The target was the MGS-like domain of the bifunctional purine biosynthesis protein PurH from Thermotoga maritima.

Target sequence: MKRILVSLYEKEKYLDILRELHEKGWEIWASSGTAKFLKSNGIEANDVSTITGFENLLGGLVKTLHPEIFAGILGPEPRWDVVFVDLYPPPDIDIGGVALLRAAAKNWKKVKPAF

Starting nanobody, numbered sequentially along the chain: QVQLVESGGGLVQPGGSLRLSCAASGFTLSSSAMNWVRQPPGKGLEWVSGIAGGVDIKTYADSVEGRFTIIRDNDKKMVYLQMTSLKTEDTAVYYCAKDPVWIPDDDGGIPLRGSEGQGTQVTVSS

Predicted structure:
Amino acid sequence: MKRILVSLYEKEKYLDILRELHEKGWEIWASSGTAKFLKSNGIEANDVSTITGFENLLGGLVKTLHPEIFAGILGPEPRWDVVFVDLYPPPDIDIGGVALLRAAAKNWKKVKPAF
Amino acid sequence: QVQLVESGGGLVQPGGSLRLSCAASGFTLSSSAMNWVRQPPGKGLEWVSGIAGGVDIKTYADSVEGRFTIIRDNDKKMVYLQMTSLKTEDTAVYYCAKDPVWIPDDDGGIPLRGSEGQGTQVTVSS
């Protein structure tokens, strides 16, 4: 079973690809906002707060900046095979999204960054 | 409207080098994810490399890691694929693509749409 962590800015843009992954049996993980969005569109998704024990802090600004998420990317036995990030467009800066991609890139043999 | 034009392909001996070019217009290159994909003879599309929009985070297929480099030049509105240590297995038509999502599963991932341009042929042969 393949596992994917998603962090999406334009959530609707990627519904078709995420639906395809869901139909292929992929396990999809996301922050609460994205997880609720996917569920409302018939796509089962797991909320990362079940790992961290924290719901969206500071209105979601720190949602994926948590040791358990990064251990799941950087560790010898990762929680996800792919980390898919749709970054904020300029001039906004997606601190969490960039950090996720950089973590996956650091452990590229086990966790593939996708964008 | 989006336009992507690939060039720089050719015939090269194993161990050789080539630099592919992709001229991009009709969109903001600096904030767009860009990918190279290839189609080997008689086979389907195979993802090669990508560069994230807005940041210089790059990723490569296992088969080309360490040999190929993706480069974005925002001033010239160009994306390059610098290929070195070429092998006969690298023979393919190479396509530049804007914003395709590549999810690495099984068959090398699936580009969402075919190439935006006509592609450029790379042939690695003795």

All structures and binding outcomes described here were predicted by computation, and none was measured in an assay.

The first design changed binder alanine 52 to phenylalanine and leucine 112 to phenylalanine; the original residues lay against target Phe115 and Ile17, respectively. According to the model, the pair likely diminished binding greatly. No reliable pose emerged, and although crowding was plausible, neither replacement could be blamed individually.

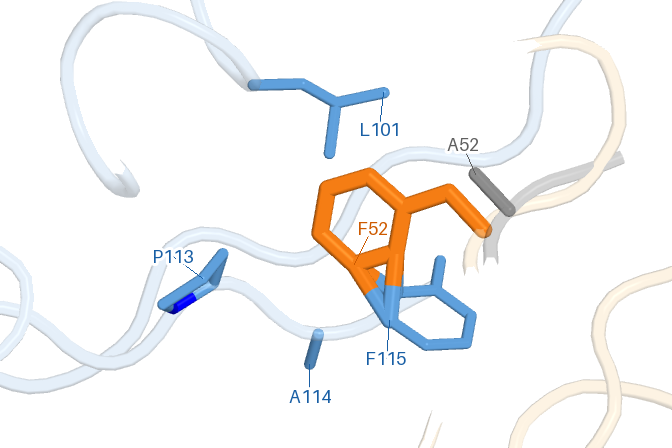
Binder alanine 52 (gray) to phenylalanine (orange), with target Leu101, Pro113, Ala114 and Phe115 in blue. Throughout, dashed lines are the polar contacts of just the one model drawn; the text counts only contacts that most of the models share.

The binder was next modified through alanine 52 to methionine alone, again at the contact with target Phe115. Its predicted affinity fell sharply. The complex could not be placed with confidence, suggesting little room there for a long side chain.

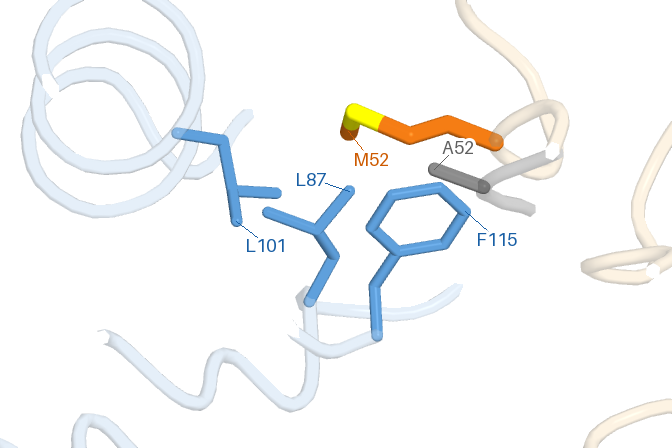
Binder alanine 52 to methionine, near target Leu87, Leu101 and Phe115.

Serine 31 to valine altered a binder residue resting on target Pro90. Predicted binding was essentially unchanged relative to the working design, still the starting nanobody. Valine met the same loop proline, so its extra hydrophobic surface apparently added little.

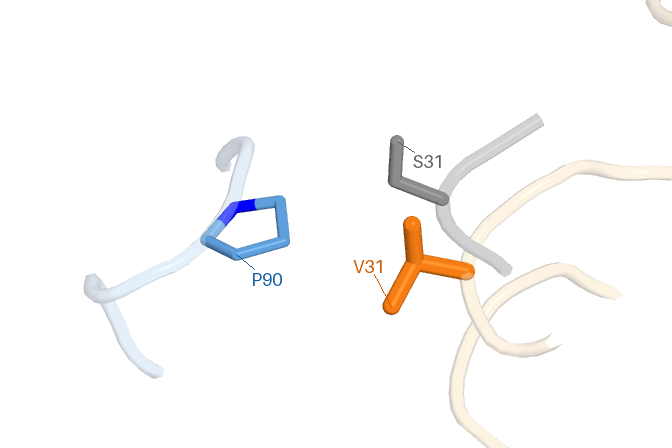
Binder serine 31 to valine, beside target Pro90.

Binder Thr59 touched target Pro113 and Phe115. When threonine 59 to valine was introduced, the modelled complex was about as tight as before. The similarly shaped valine kept both partners, implying that the hydroxyl was dispensable.

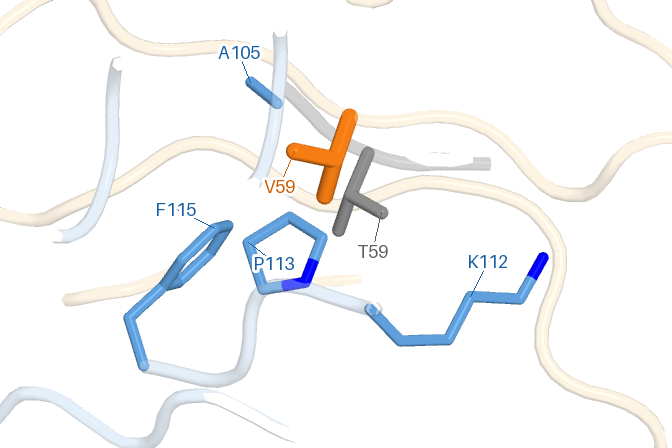
Binder threonine 59 to valine, near target Ala105, Lys112, Pro113 and Phe115.

Leucine 112 to serine shortened a binder side chain lying on target Ile17. In the calculations, it appeared neutral. Serine still reached Ile17, and leucine's bulk was probably not essential to this helix contact.

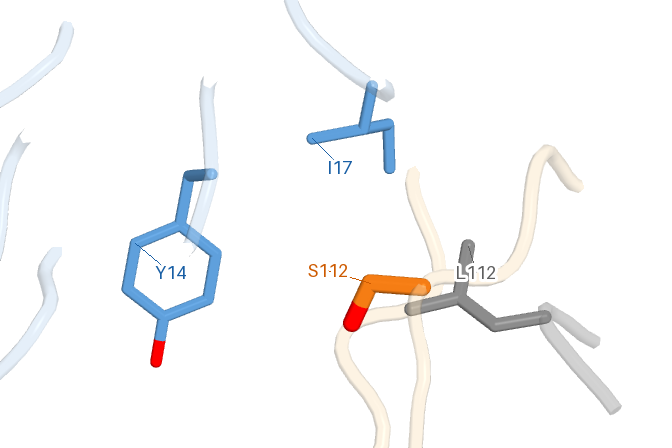
Binder leucine 112 to serine, with target Tyr14 and Ile17.

Aspartate 105 to leucine removed a binder charge that only grazed target Lys2 and Trp26. This replacement slightly weakened predicted binding. Leucine settled against Trp26, but binder Ile103 lost target Ile4, Leu21 and Trp26, so the new contact may have come at the cost of better packing nearby.

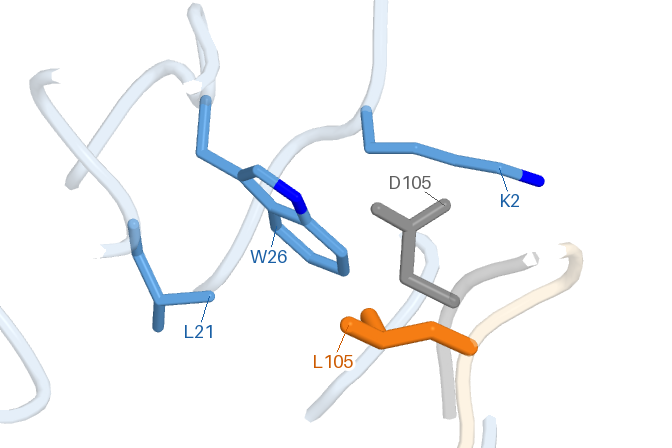
Binder aspartate 105 to leucine, near target Lys2, Leu21 and Trp26.

Alanine 33 to leucine enlarged the other binder alanine touching target Phe115. From what the model said, it likely diminished binding severely. No dependable arrangement was found, consistent with a close fit around Phe115 that leucine would obstruct.

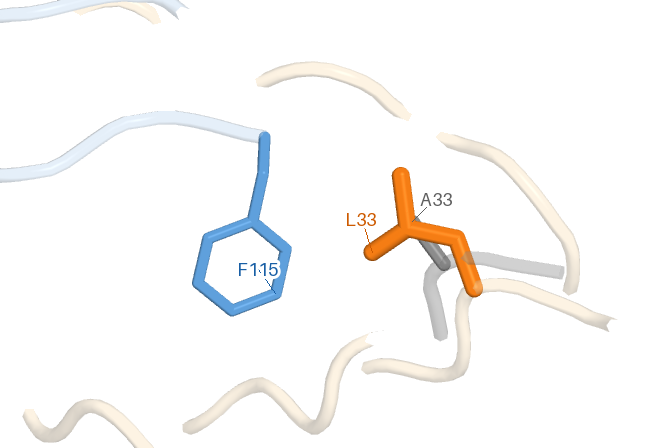
Binder alanine 33 to leucine, beside target Phe115.

Through proline 100 to valine, the binder was modified where it just brushed target Phe115. Its computed affinity rose slightly, and this became the working design. Valine made equally marginal contact, leaving the gain unexplained, although releasing proline's backbone constraint may have helped.

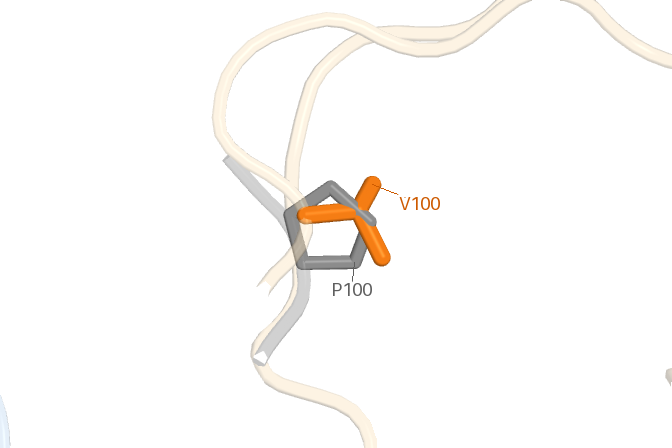
Binder proline 100 to valine, with no target residue close enough to show.

The next design combined binder proline 104 to glutamine with isoleucine 110 to glutamate. The proline had touched target Lys112, and the isoleucine target Leu21 and Lys24. Binding was predicted to be much weaker than in the working design. No credible pose remained; polar groups perhaps suited these packing sites poorly, but their effects were not separated.

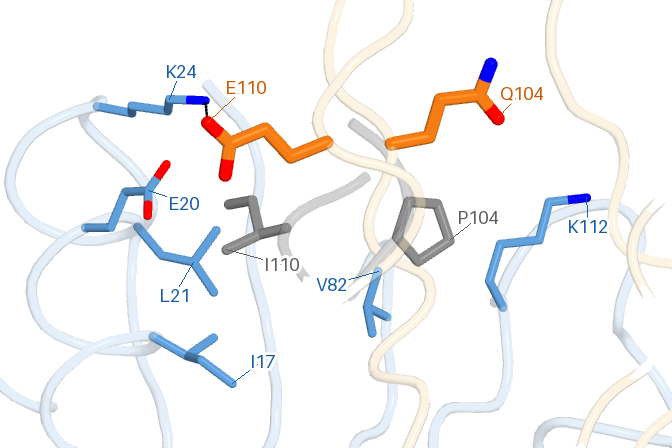
Binder proline 104 to glutamine and isoleucine 110 to glutamate, with target Ile17, Glu20, Leu21, Lys24, Val82 and Lys112.

Binder Gly54 had no consistent contact with the target. When glycine 54 to isoleucine was introduced, the predicted complex was tighter, and the replacement was kept. Isoleucine reached target Leu87 and Pro90, while binder Val55 regained contact with target Val98. A branched hydrocarbon probably covered nonpolar loop surface that glycine had left unused.

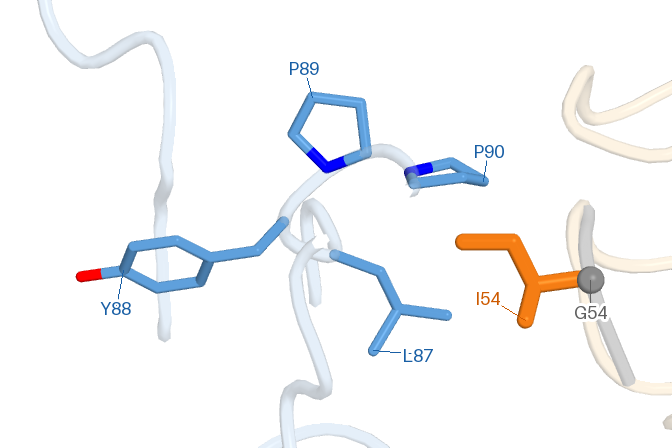
Binder glycine 54 to isoleucine, near target Leu87, Tyr88, Pro89 and Pro90.

Aspartate 106 to proline replaced the binder's salt-bridge partner for target Lys2. By computation, the replacement appeared neutral. Proline lay against Lys2, and binder Asp105 gained a hydrogen bond to target Trp26, possibly offsetting the lost charge pair.

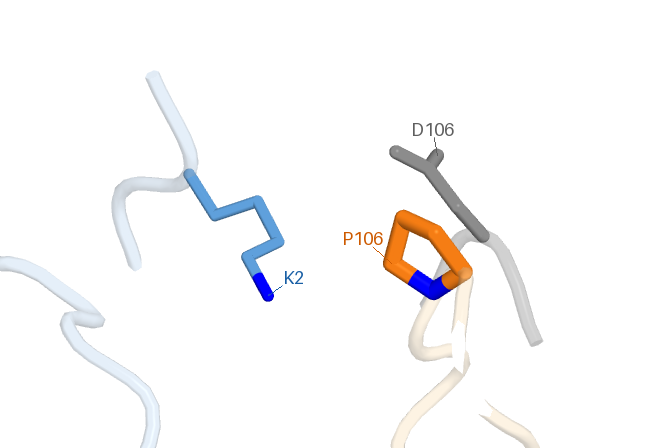
Binder aspartate 106 to proline, beside target Lys2.

Binder alanine 52 to glutamine was paired with valine 101 to phenylalanine. The alanine had contacted target Phe115, and the valine target Tyr14 and Phe84. Together they weakened predicted binding. Glutamine retained Phe115 and phenylalanine added target Ile17 and Leu18, but contacts with target Pro90, Arg102 and Trp108 were lost elsewhere. Either larger residue might have shifted the binder.

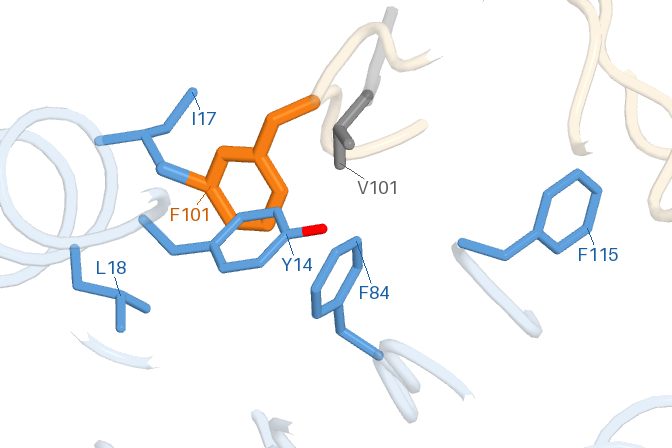
Binder valine 101 to phenylalanine, among target Tyr14, Ile17, Leu18, Phe84 and Phe115.

Another design joined binder valine 100 to phenylalanine with aspartate 105 to phenylalanine. The valine had scarcely met target Phe115, while the aspartate now touched target Trp26 and formed a salt bridge with target Lys24. The model indicated that the pair likely enhanced binding, and both entered the working design. Binder Phe100 stayed marginal, and Phe105 lay on Trp26 without the salt bridge. An aromatic ring may have suited the tryptophan better than leucine had, but neither replacement could be credited alone.

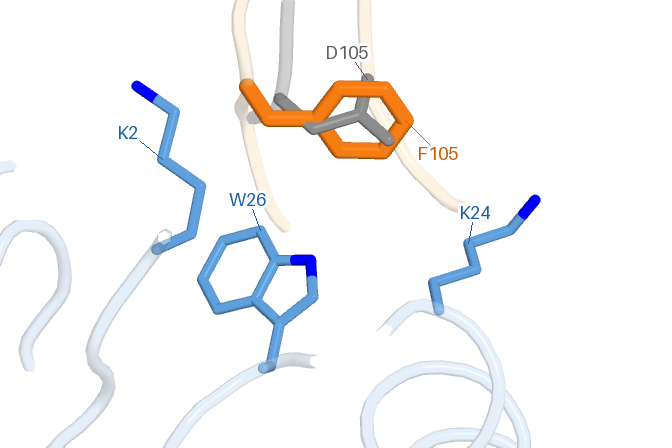
Binder aspartate 105 to phenylalanine, near target Lys2, Lys24 and Trp26.

The binder was then modified through aspartate 99 to tryptophan and isoleucine 103 to phenylalanine. The aspartate had formed a salt bridge with target Lys13, and the isoleucine had nestled among target Ile4, Ile17, Leu21, Trp26 and Phe84. Expected affinity fell steeply. The model found no convincing bound arrangement, perhaps because of the lost charge pair, an overfilled pocket, or both.

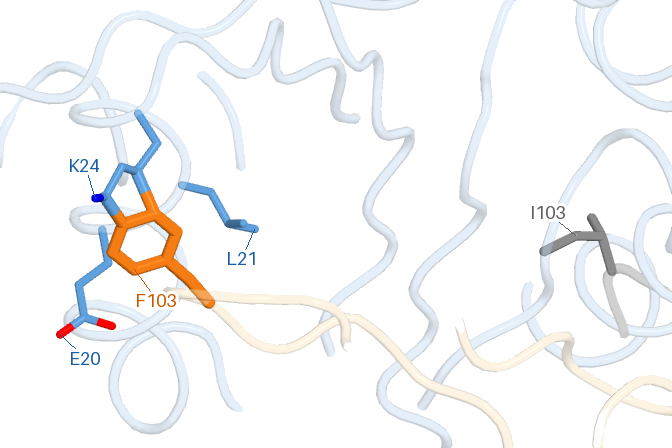
Binder isoleucine 103 to phenylalanine, with the old binder laid onto the new pose, near target Glu20, Leu21 and Lys24.

Valine 55 to isoleucine extended a binder residue touching target Val98. The prediction was for little change relative to the working design. Isoleucine also reached target Leu87 and Leu101, so the site seemed to accept extra bulk without rewarding it.

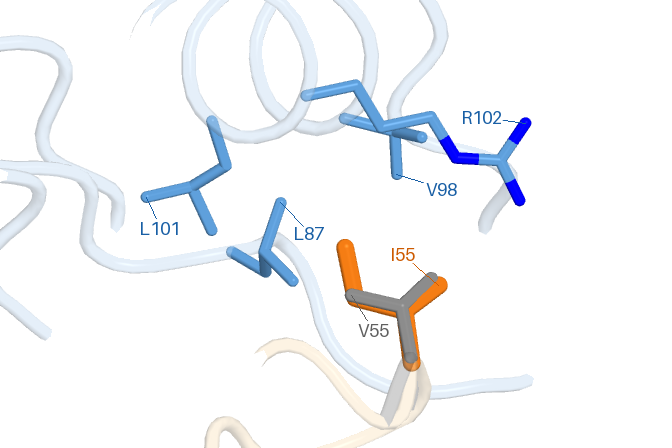
Binder valine 55 to isoleucine, with target Leu87, Val98, Leu101 and Arg102.

Binder Ala52 and Val55 rested on target Phe115 and Val98, respectively. When alanine 52 to serine and valine 55 to alanine were introduced together, modelled binding was scarcely different. Both kept their partners, suggesting that small side chains sufficed, although binder Ile54 lost target Leu87.

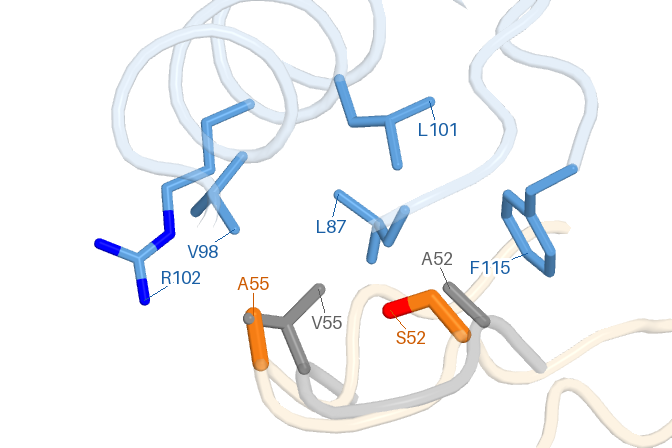
Binder alanine 52 to serine and valine 55 to alanine, near target Leu87, Val98, Leu101, Arg102 and Phe115.

The best design overall carried glycine 54 to isoleucine, proline 100 to phenylalanine (by way of valine) and aspartate 105 to phenylalanine. It was predicted to bind far better than the starting nanobody, with moderate confidence in its interface.

Final sequence: QVQLVESGGGLVQPGGSLRLSCAASGFTLSSSAMNWVRQPPGKGLEWVSGIAGIVDIKTYADSVEGRFTIIRDNDKKMVYLQMTSLKTEDTAVYYCAKDFVWIPFDDGGIPLRGSEGQGTQVTVSS

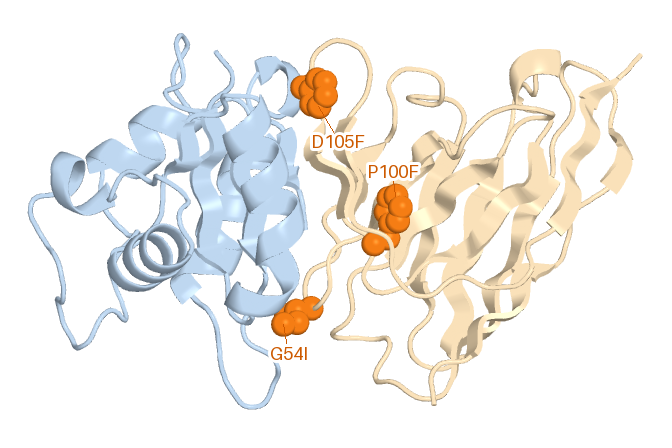
The whole final complex, with the target pale blue, the binder pale orange and side chains differing from the start as orange spheres.

The predictions favored a largely hydrophobic interface with closely matched side-chain sizes. Binder Ile103 occupied the pocket between the target's helix and strands, supported by binder Val101, Pro104 and Ile110, while binder Ile57 covered target Leu101 and Arg102. Against target Phe115, small residues were preferred: alanine at binder position 33, and alanine or serine at 52. Gains came from a branched hydrophobic residue at 54, facing target Leu87, and from phenylalanines at 100 and 105 taken together. Binder Asp99 paired with target Lys13, although its importance was never isolated, and binder positions 31, 55, 59, 106 and 112 each tolerated some change. The predictions argued against bulk at 33 or 52, against combining polar residues at 104 and 110, and against large aromatics at 99 and 103 together.